# Tuning a minibinder against a carboxymuconolactone decarboxylase-like protein

The target is a carboxymuconolactone decarboxylase-like domain-containing protein from Bacillales, or possibly one domain of it.

Target sequence: MSLRFNYQKENPEALQTMLKLEGFNSKSGLDKKLYELIKIRASQMNGCAYCVDMHTKDLGKMGESQERMHLISVWREANDIFSDKEKAVLELTEAVTNISKNGVPQNLYEKVLTYFSEKEYIDMIMAINTINCWNRIAISTGMYPGCF

The starting binder, 70 residues long: MLTSEEKQEIIDLFEENGVSKQKIVEFLKEVDGDADDVDPSDVTDEELKDLIEKSDGTIQQGLFFMAENQ

Backbone model:
Amino acid sequence: MSLRFNYQKENPEALQTMLKLEGFNSKSGLDKKLYELIKIRASQMNGCAYCVDMHTKDLGKMGESQERMHLISVWREANDIFSDKEKAVLELTEAVTNISKNGVPQNLYEKVLTYFSEKEYIDMIMAINTINCWNRIAISTGMYPGCF
Amino acid sequence: MLTSEEKQEIIDLFEENGVSKQKIVEFLKEVDGDADDVDPSDVTDEELKDLIEKSDGTIQQGLFFMAENQ
Repeated sequence: MSLRFNYQKENPEALQTMLKLEGFNSKSGLDKKLYELIKIRASQMNGCAYCVDMHTKDLGKMGESQERMHLISVWREANDIFSDKEKAVLELTEAVTNISKNGVPQNLYEKVLTYFSEKEYIDMIMAINTINCWNRIAISTGMYPGCF
Repeated sequence: MLTSEEKQEIIDLFEENGVSKQKIVEFLKEVDGDADDVDPSDVTDEELKDLIEKSDGTIQQGLFFMAENQ
């Protein structure tokens, strides 16, 4: 896919609106490494190369190991590489990204609440929504790593 | 990780386009919780470089675009 156009130039207010959502997520208290896991997993599921490239670089800068980054896409088969808390976040990310498939099953919801408060649950939902919105913009305008 | 040269290029780009350091910090305070304690009225180039370095790729991309289209 080649770049269709630069949406930031054609509608800078759209960019500004998305950046306000980033401000919410940055100030919510959500753990920054968990947010990067959310962003990478959602981006992998949606097939957004631009976003996967960006967020794996961000997570790497935070000291994340190459082993763990390579295994995010197959976290279910990675045994103890990810903690049970991290696995709950990854599973929630998948369910919300593909929400039309099965919603968020009751047993997944209950599992997430063993690790997080209801407030933190909504913070994660907002984070997942935000990255999915970024993925949709990037894919629908043909963005790719290094396109800008 | 941005180099010191790349960070200065961001600041230079903002100055070329008439965007004050105060406006950059005010923007960062809206989108990045790490900027909450910074005083926009008294920010130095080094403080601004540090804030830009700490921001993630999404915010950095937004900063580059804002600088180019001010």

The site is mostly helical. Target Leu15, Leu19, Tyr50, Trp134 and Phe148 offer hydrophobic surface, while Gln8, Ser26, Lys27, Lys32, Asp58 and Lys61 supply polar and charged partners. Every structure and outcome here is computed, not measured. All swaps are made in the binder, each time on the parent sequence, meaning the best design so far.

Trial 1. Methionine 1 goes to glycine and aspartate 56 to serine, both in loops of a starting binder that cannot be placed reliably on the target. Predicted affinity goes up sharply, and both swaps stay. Gly1 makes no lasting contact, while Ser56 grazes target Asp58. Relieving repulsion between two carboxylates is a plausible reason, though neither swap is tested alone.

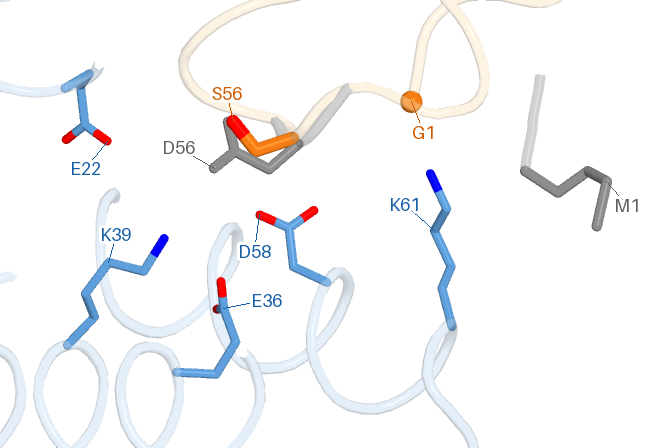
Aspartate 56 to serine and methionine 1 to glycine (old side chains gray, new orange), with target Glu22, Asp58 and Lys61 in blue. Dashes in these pictures mark polar contacts in a single prediction; the discussion ignores those that don't recur across predictions.

Trial 2. Valine 31 goes to tyrosine, aspartate 34 to alanine, threonine 58 to valine and methionine 66 to arginine. Val31 rests on target Leu19, Asp34 pairs with target Lys32, Thr58 sits against target Glu22 and Trp134, and Met66 brushes target Leu15, Gln16 and Leu19. Together the swaps greatly lower predicted affinity and are discarded. No reliable binding mode remains, perhaps because a salt bridge goes while a charge arrives beside leucines.

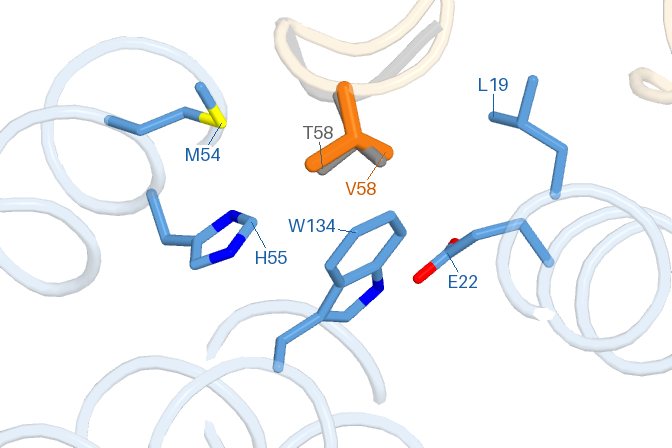
Threonine 58 to valine, with target Glu22, Met54, His55 and Trp134.

Trial 3. In the loop after helix 2, aspartate 32 goes to serine and glycine 33 to alanine. Asp32 skims target Ser26 and Lys32, and the Gly33 backbone hydrogen-bonds to that serine. This variant is a keeper, predicted to bind better. The hydrogen bond survives, and Ser32 skims target Ser26 and Lys27. Contacts change little, so alanine may simply steady the loop.

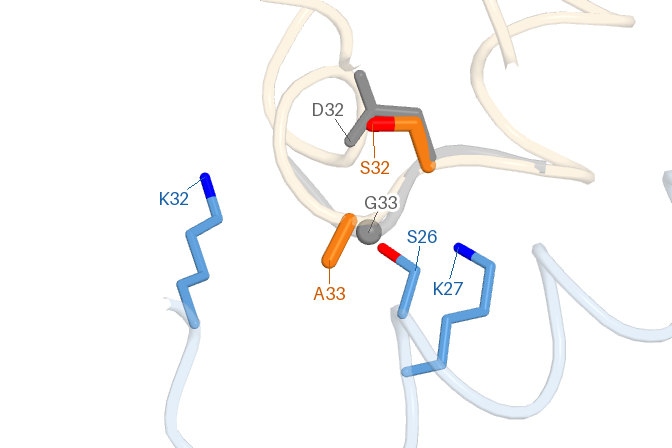
Glycine 33 to alanine and aspartate 32 to serine, with target Ser26, Lys27 and Lys32.

Trial 4. Isoleucine 10, off the interface in helix 1, goes to valine, and methionine 66, in helix 4 near target Leu15 and Leu19, to tyrosine. This is expected to be a far poorer binder than the parent sequence, which stands. Tyr66 finds no stable partner. Binder Ala33 gains packing against target Lys27, but Glu53 loses its salt bridge to target Lys61 and Asn69 its hydrogen bond to target Gln8. Either swap might shift how the helices sit.

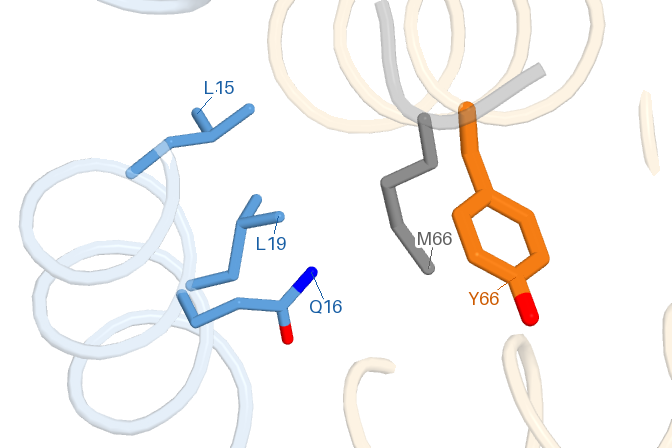
Methionine 66 to tyrosine, with target Leu15, Gln16 and Leu19.

Trial 5. Glutamate 53 goes to isoleucine and glutamine 61 to methionine. Glu53, in helix 3, holds target Lys61 by a salt bridge and a backbone hydrogen bond; Gln61, in helix 4, hydrogen-bonds to target Tyr50. Predicted affinity falls steeply, so neither stays. Met61 lies against target Gln8 and Trp134, Ile53 hardly reaches the lysine, and binder Asn69 loses its hydrogen bond. The new packing apparently cannot repay the polar losses.

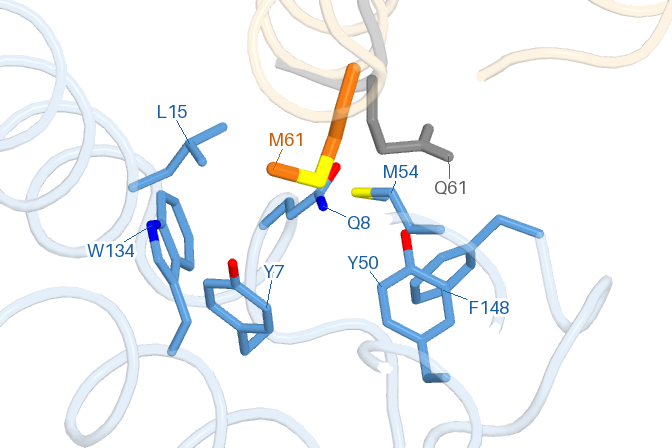
Glutamine 61 to methionine, with target Gln8, Tyr50 and Trp134.

Trial 6. Serine 55, lightly touching target Lys61, goes to arginine, and isoleucine 59, lightly touching target Leu19 and Glu22, to tryptophan. The pair cuts modelled affinity severely and is rejected. The binder no longer docks convincingly. Arginine may repel the lysine, and tryptophan may be too bulky here.

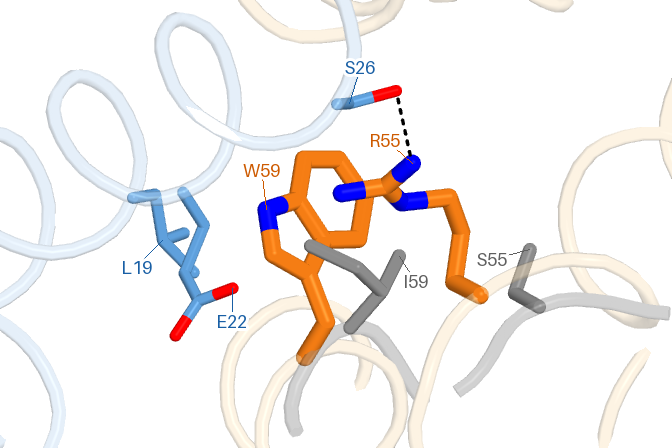
Isoleucine 59 to tryptophan and serine 55 to arginine, with target Leu19, Glu22 and Ser26.

Trial 7. Valine 31, on target Leu19, goes to tyrosine, and glutamine 61, bonded to target Tyr50, to leucine. This one is dropped, predicted to bind far worse. Tyr31 spans target Leu19 and Lys20, and Leu61 meets target Phe148. However, binder Phe27 leaves target Leu19, Phe65 slides from target Leu15 to Asn6 and Lys9, and the Glu53 salt bridge breaks. The hydrophobic face seems to be pushed out of register.

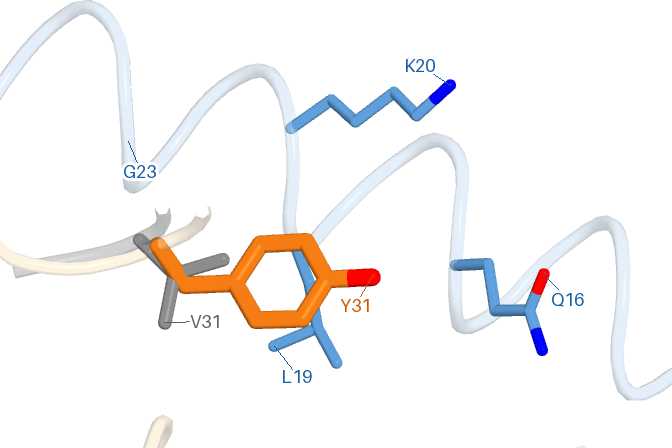
Valine 31 to tyrosine, with target Leu19, Lys20 and Gly23.

Trial 8. Glutamine 60, grazing target Lys61, goes to aspartate, and asparagine 69, bonded to target Gln8, to lysine. The prediction is a much poorer binder, so the parent sequence stands. Asp60 has no steady partner, and Lys69 only brushes target Pro12. Hydrogen bonds form elsewhere, but target Lys61 loses binder Glu53 and has binder Lys7 nearby, a probable repulsion.

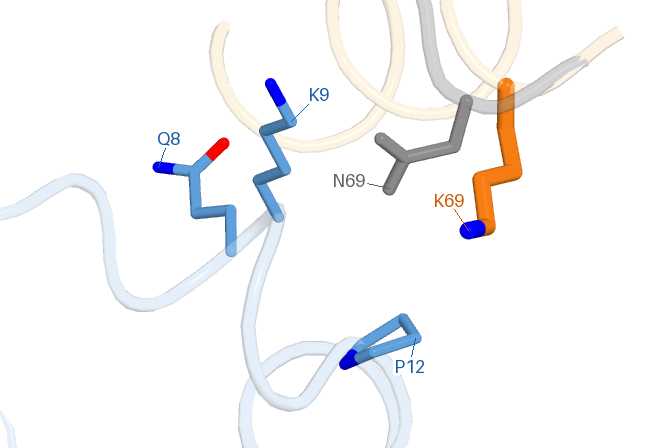
Asparagine 69 to lysine, with target Gln8, Lys9 and Pro12.

Trial 9. The binder's glutamine 8 and lysine 23, neither in steady contact with the target, both go to glutamate. Predicted affinity goes far down, and both are discarded. They remain off the interface, yet binder Glu53 loses its salt bridge, Gln61 its hydrogen bond and Phe65 its packing against target Phe148. Local contacts do not explain this; added negative charge on an already acidic binder might.

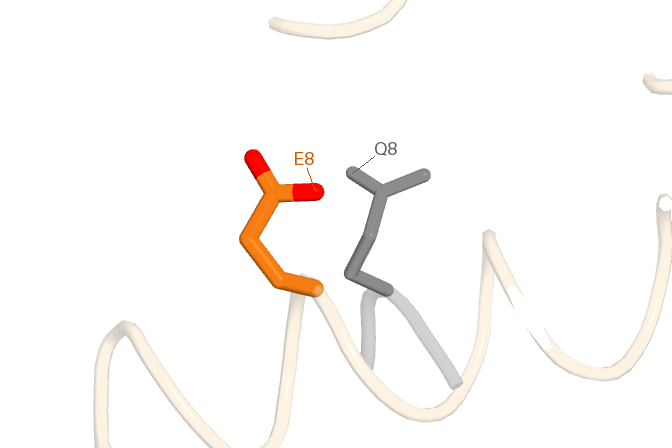
Binder glutamine 8 to glutamate, with no target residue near enough to draw.

Trial 10. Lysine 29 goes to glutamine, serine 32 to aspartate, phenylalanine 65 to tyrosine and glutamate 68 to tryptophan. The Lys29 backbone bonds to target Lys27, Phe65 covers target Gln8, Leu15 and Phe148, and the other two make glancing contacts. The set lowers computed affinity greatly and is rejected. Gln29 keeps the backbone bond, Tyr65 trades target Leu15 for Lys9, and Trp68 finds nothing. Polar links from binder Glu53, Gln61 and Asn69 are lost or rearranged, suggesting that helix 4 shifts.

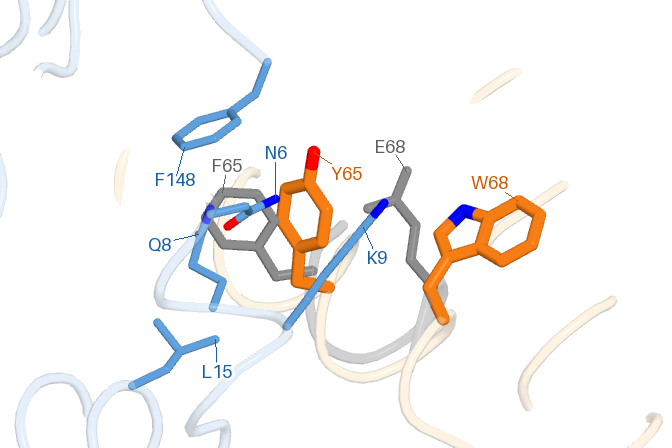
Phenylalanine 65 to tyrosine and glutamate 68 to tryptophan, with target Gln8, Lys9, Leu15 and Phe148.

Trial 11. Phenylalanine 27, against target Leu19, goes to histidine, and aspartate 34, paired with target Lys32, to proline. This variant is dropped, with worse predicted binding. Each new residue only grazes the old partner. Histidine is probably too polar to cover leucine well, and proline cannot form a salt bridge.

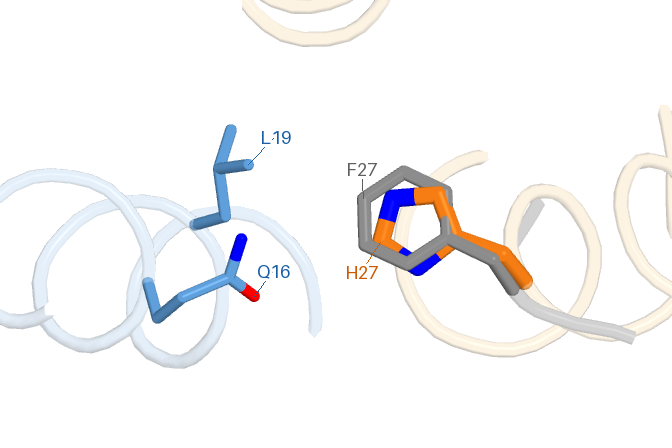
Phenylalanine 27 to histidine, with target Gln16 and Leu19.

Trial 12. Threonine 58, against target Glu22 and Trp134, and glutamine 61, bonded to target Tyr50, both go to leucine. Expect a far poorer binder than the parent sequence, which stays. Leu58 additionally reaches target Met54 and His55, but Leu61 makes only slight contact and the binder's Glu53 salt bridge goes. Extra hydrophobic bulk seems a poor exchange in this partly polar patch.

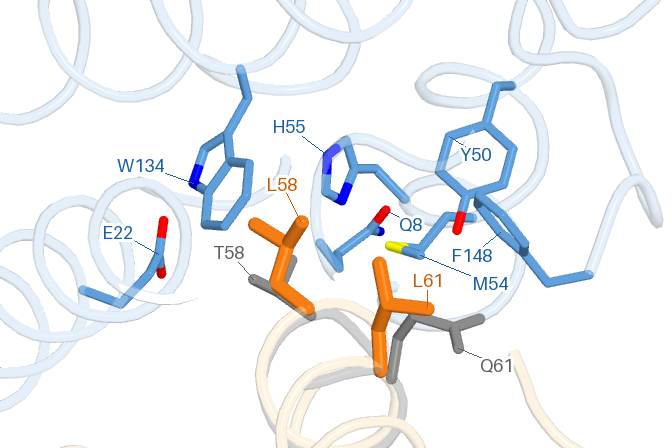
Threonine 58 and glutamine 61 to leucine, with target Glu22, Tyr50, Met54 and Trp134.

Trial 13. Lysine 29, backbone-bonded to target Lys27, goes to tryptophan, and methionine 66, skimming target Leu15 and Leu19, to histidine. Predicted affinity drops heavily, and neither is kept. With no trustworthy complex the cause is unclear, though histidine may suit the leucines poorly.

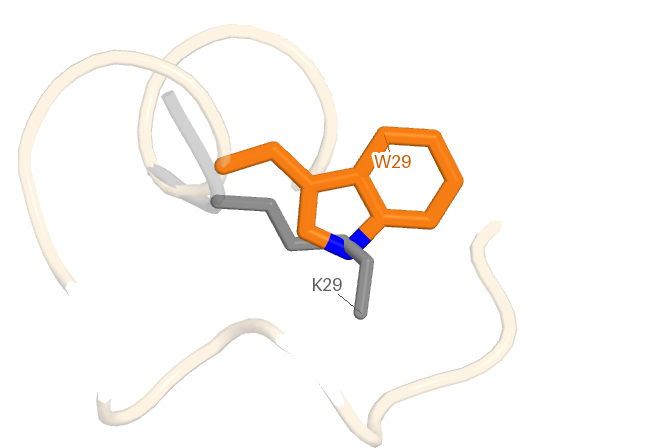
Lysine 29 to tryptophan, with no target residue near enough to draw.

Trial 14. Glutamates 53 and 68 go to methionine, serine 55 to glutamate and asparagine 69 to aspartate. Glu53 and Ser55 contact target Lys61, Glu68 grazes target Lys9, and Asn69 bonds to target Gln8. These swaps sharply lower predicted affinity and are discarded. Met53 and Glu55 merely brush target Lys61, Met68 is unengaged, and Asp69 loses the hydrogen bond. Moving the acid evidently fails to rebuild the salt bridge, and binder Phe65 also leaves target Leu15.

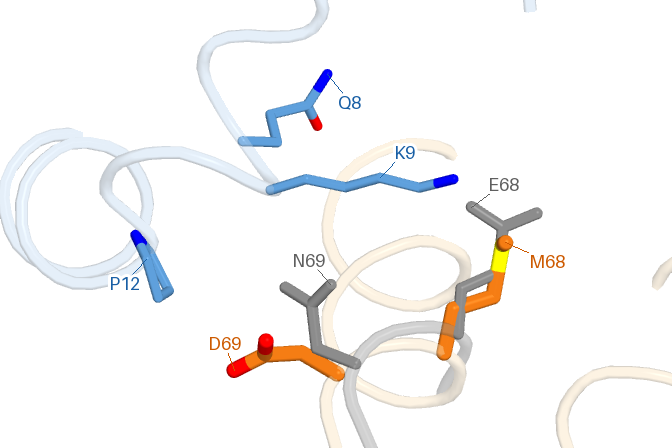
Asparagine 69 to aspartate and glutamate 68 to methionine, with target Gln8, Lys9 and Pro12.

Trial 15. Lysine 29 and aspartate 36 go to histidine, aspartate 34 to isoleucine and glutamine 61 to aspartate. The first two engage target Lys27, the others target Lys32 and Tyr50 respectively. The variant is dropped, predicted to bind far worse. It has no dependable placement, plausibly because both of the loop's salt bridges vanish at once.

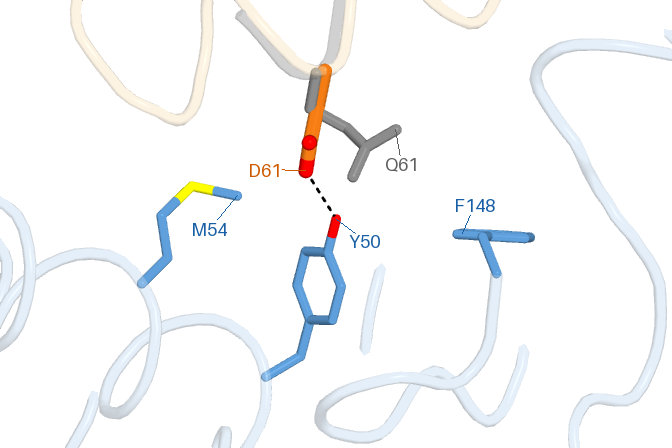
Glutamine 61 to aspartate, with target Tyr50, Met54 and Phe148.

Trial 16. Alanine 33, backbone-bonded to target Ser26, goes to aspartate, and glutamine 61, bonded to target Tyr50, to tryptophan. This is modelled as a poorer binder, and the parent sequence stands. Asp33 pairs with target Lys32 and Trp61 lies on target Phe148, but binder Phe27 and Phe65 lift off target Leu19 and Leu15. Uncovering those leucines probably outweighs the gains.

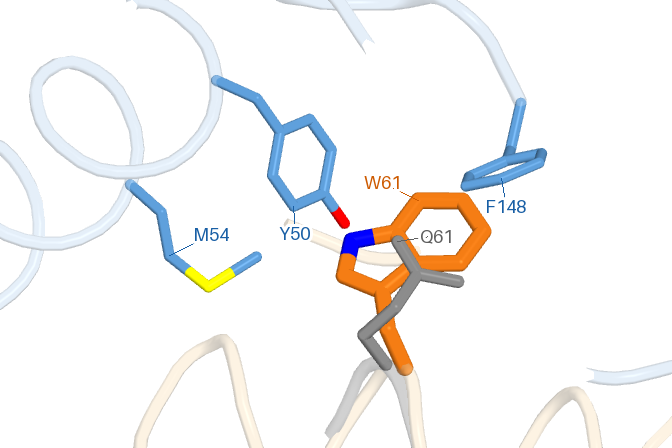
Glutamine 61 to tryptophan, with target Tyr50, Met54 and Phe148.

Trial 17. Serine 4 goes to lysine, lysine 7 to isoleucine, glycine 62 to alanine and methionine 66 to tyrosine. The first two lack steady contacts, and the others skim target Leu15 and Leu19. Predicted affinity goes up, and all four stay. Ala62 now presses on target Leu19 and Tyr66 on both leucines. Binder Gln61 moves from target Tyr50 to Gln8 and Phe148, Phe65 trades target Phe148 for Lys9, and the Glu53 salt bridge goes. Better leucine coverage is the likely gain. Tyr66 found no partner in trial 4, so its fit seems to depend on the accompanying swaps.

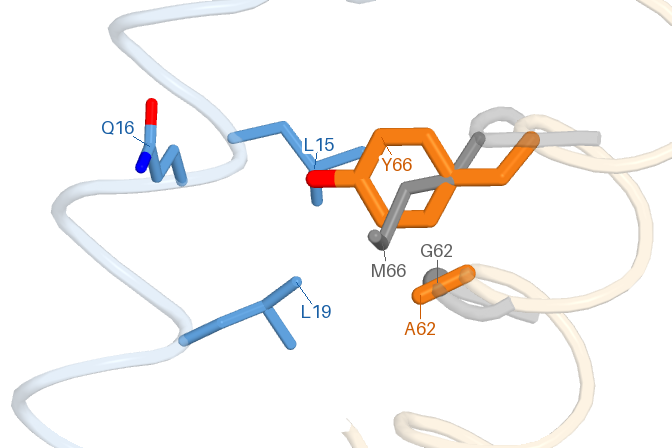
Methionine 66 to tyrosine and glycine 62 to alanine, with target Leu15, Gln16 and Leu19.

Trial 18. Valine 31, on target Leu19, goes to tyrosine, and serine 32, grazing target Ser26 and Lys27, to asparagine. The pair lowers predicted affinity and is rejected. Tyr31 again adds target Lys20, while Asn32 only brushes target Ser26. Every variant carrying Tyr31 loses ground, suggesting the ring is too large, though it is never tested alone.

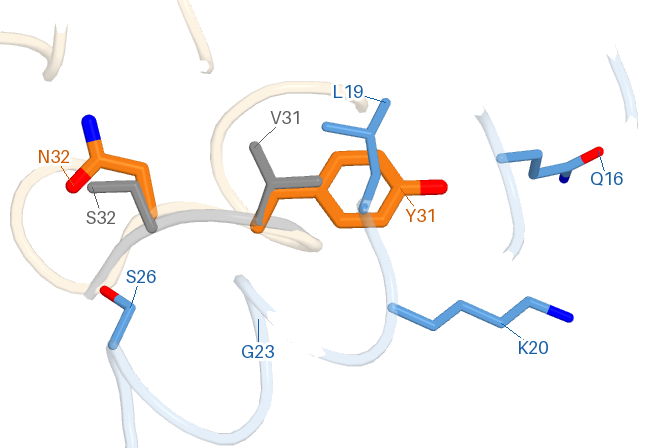
Valine 31 to tyrosine and serine 32 to asparagine, with target Leu19, Lys20 and Ser26.

The best design comes from trial 17 and also carries the swaps of trials 1 and 3. It has a confidently modelled interface and is predicted to bind far better than the start.

Final sequence: GLTKEEIQEIIDLFEENGVSKQKIVEFLKEVSADADDVDPSDVTDEELKDLIEKSSGTIQQALFFYAENQ

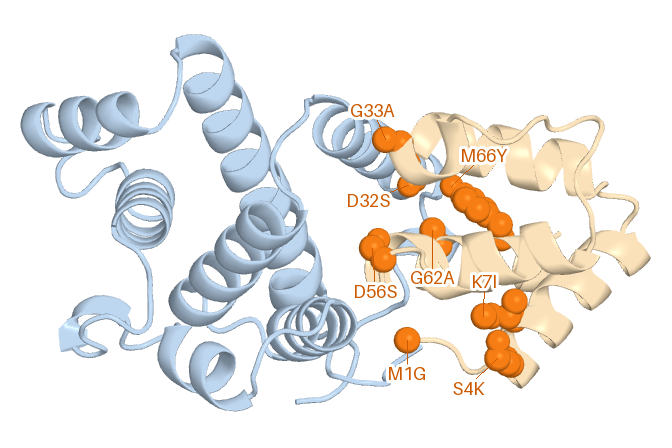
The final complex, with the target pale blue, the binder pale orange and side chains changed from the start as orange spheres.

The predictions favor close hydrophobic cover of target Leu15 and Leu19, using binder aromatics at Phe27, Phe65 and Tyr66 and compact side chains at Val31 and Ala62. In the binder's loop, they favor small residues at 32 and 33, with Asp34 and Asp36 pairing with target Lys32 and Lys27. Modest polar side chains suit binder Thr58, against target Glu22 and Trp134, and Gln61, which hydrogen-bonds to target Gln8. Backbone hydrogen bonds from binder positions 29, 33, 53, 55 and 57 complete the interface, while the Glu53 salt bridge appears dispensable.

Although the swaps always come in groups, the predictions argue against added bulk at binder positions 31, 58 and 59, against replacing Gln61, and against removing Asp34 or Asp36. They also disfavor new contacts gained at the cost of uncovering the target's two leucines.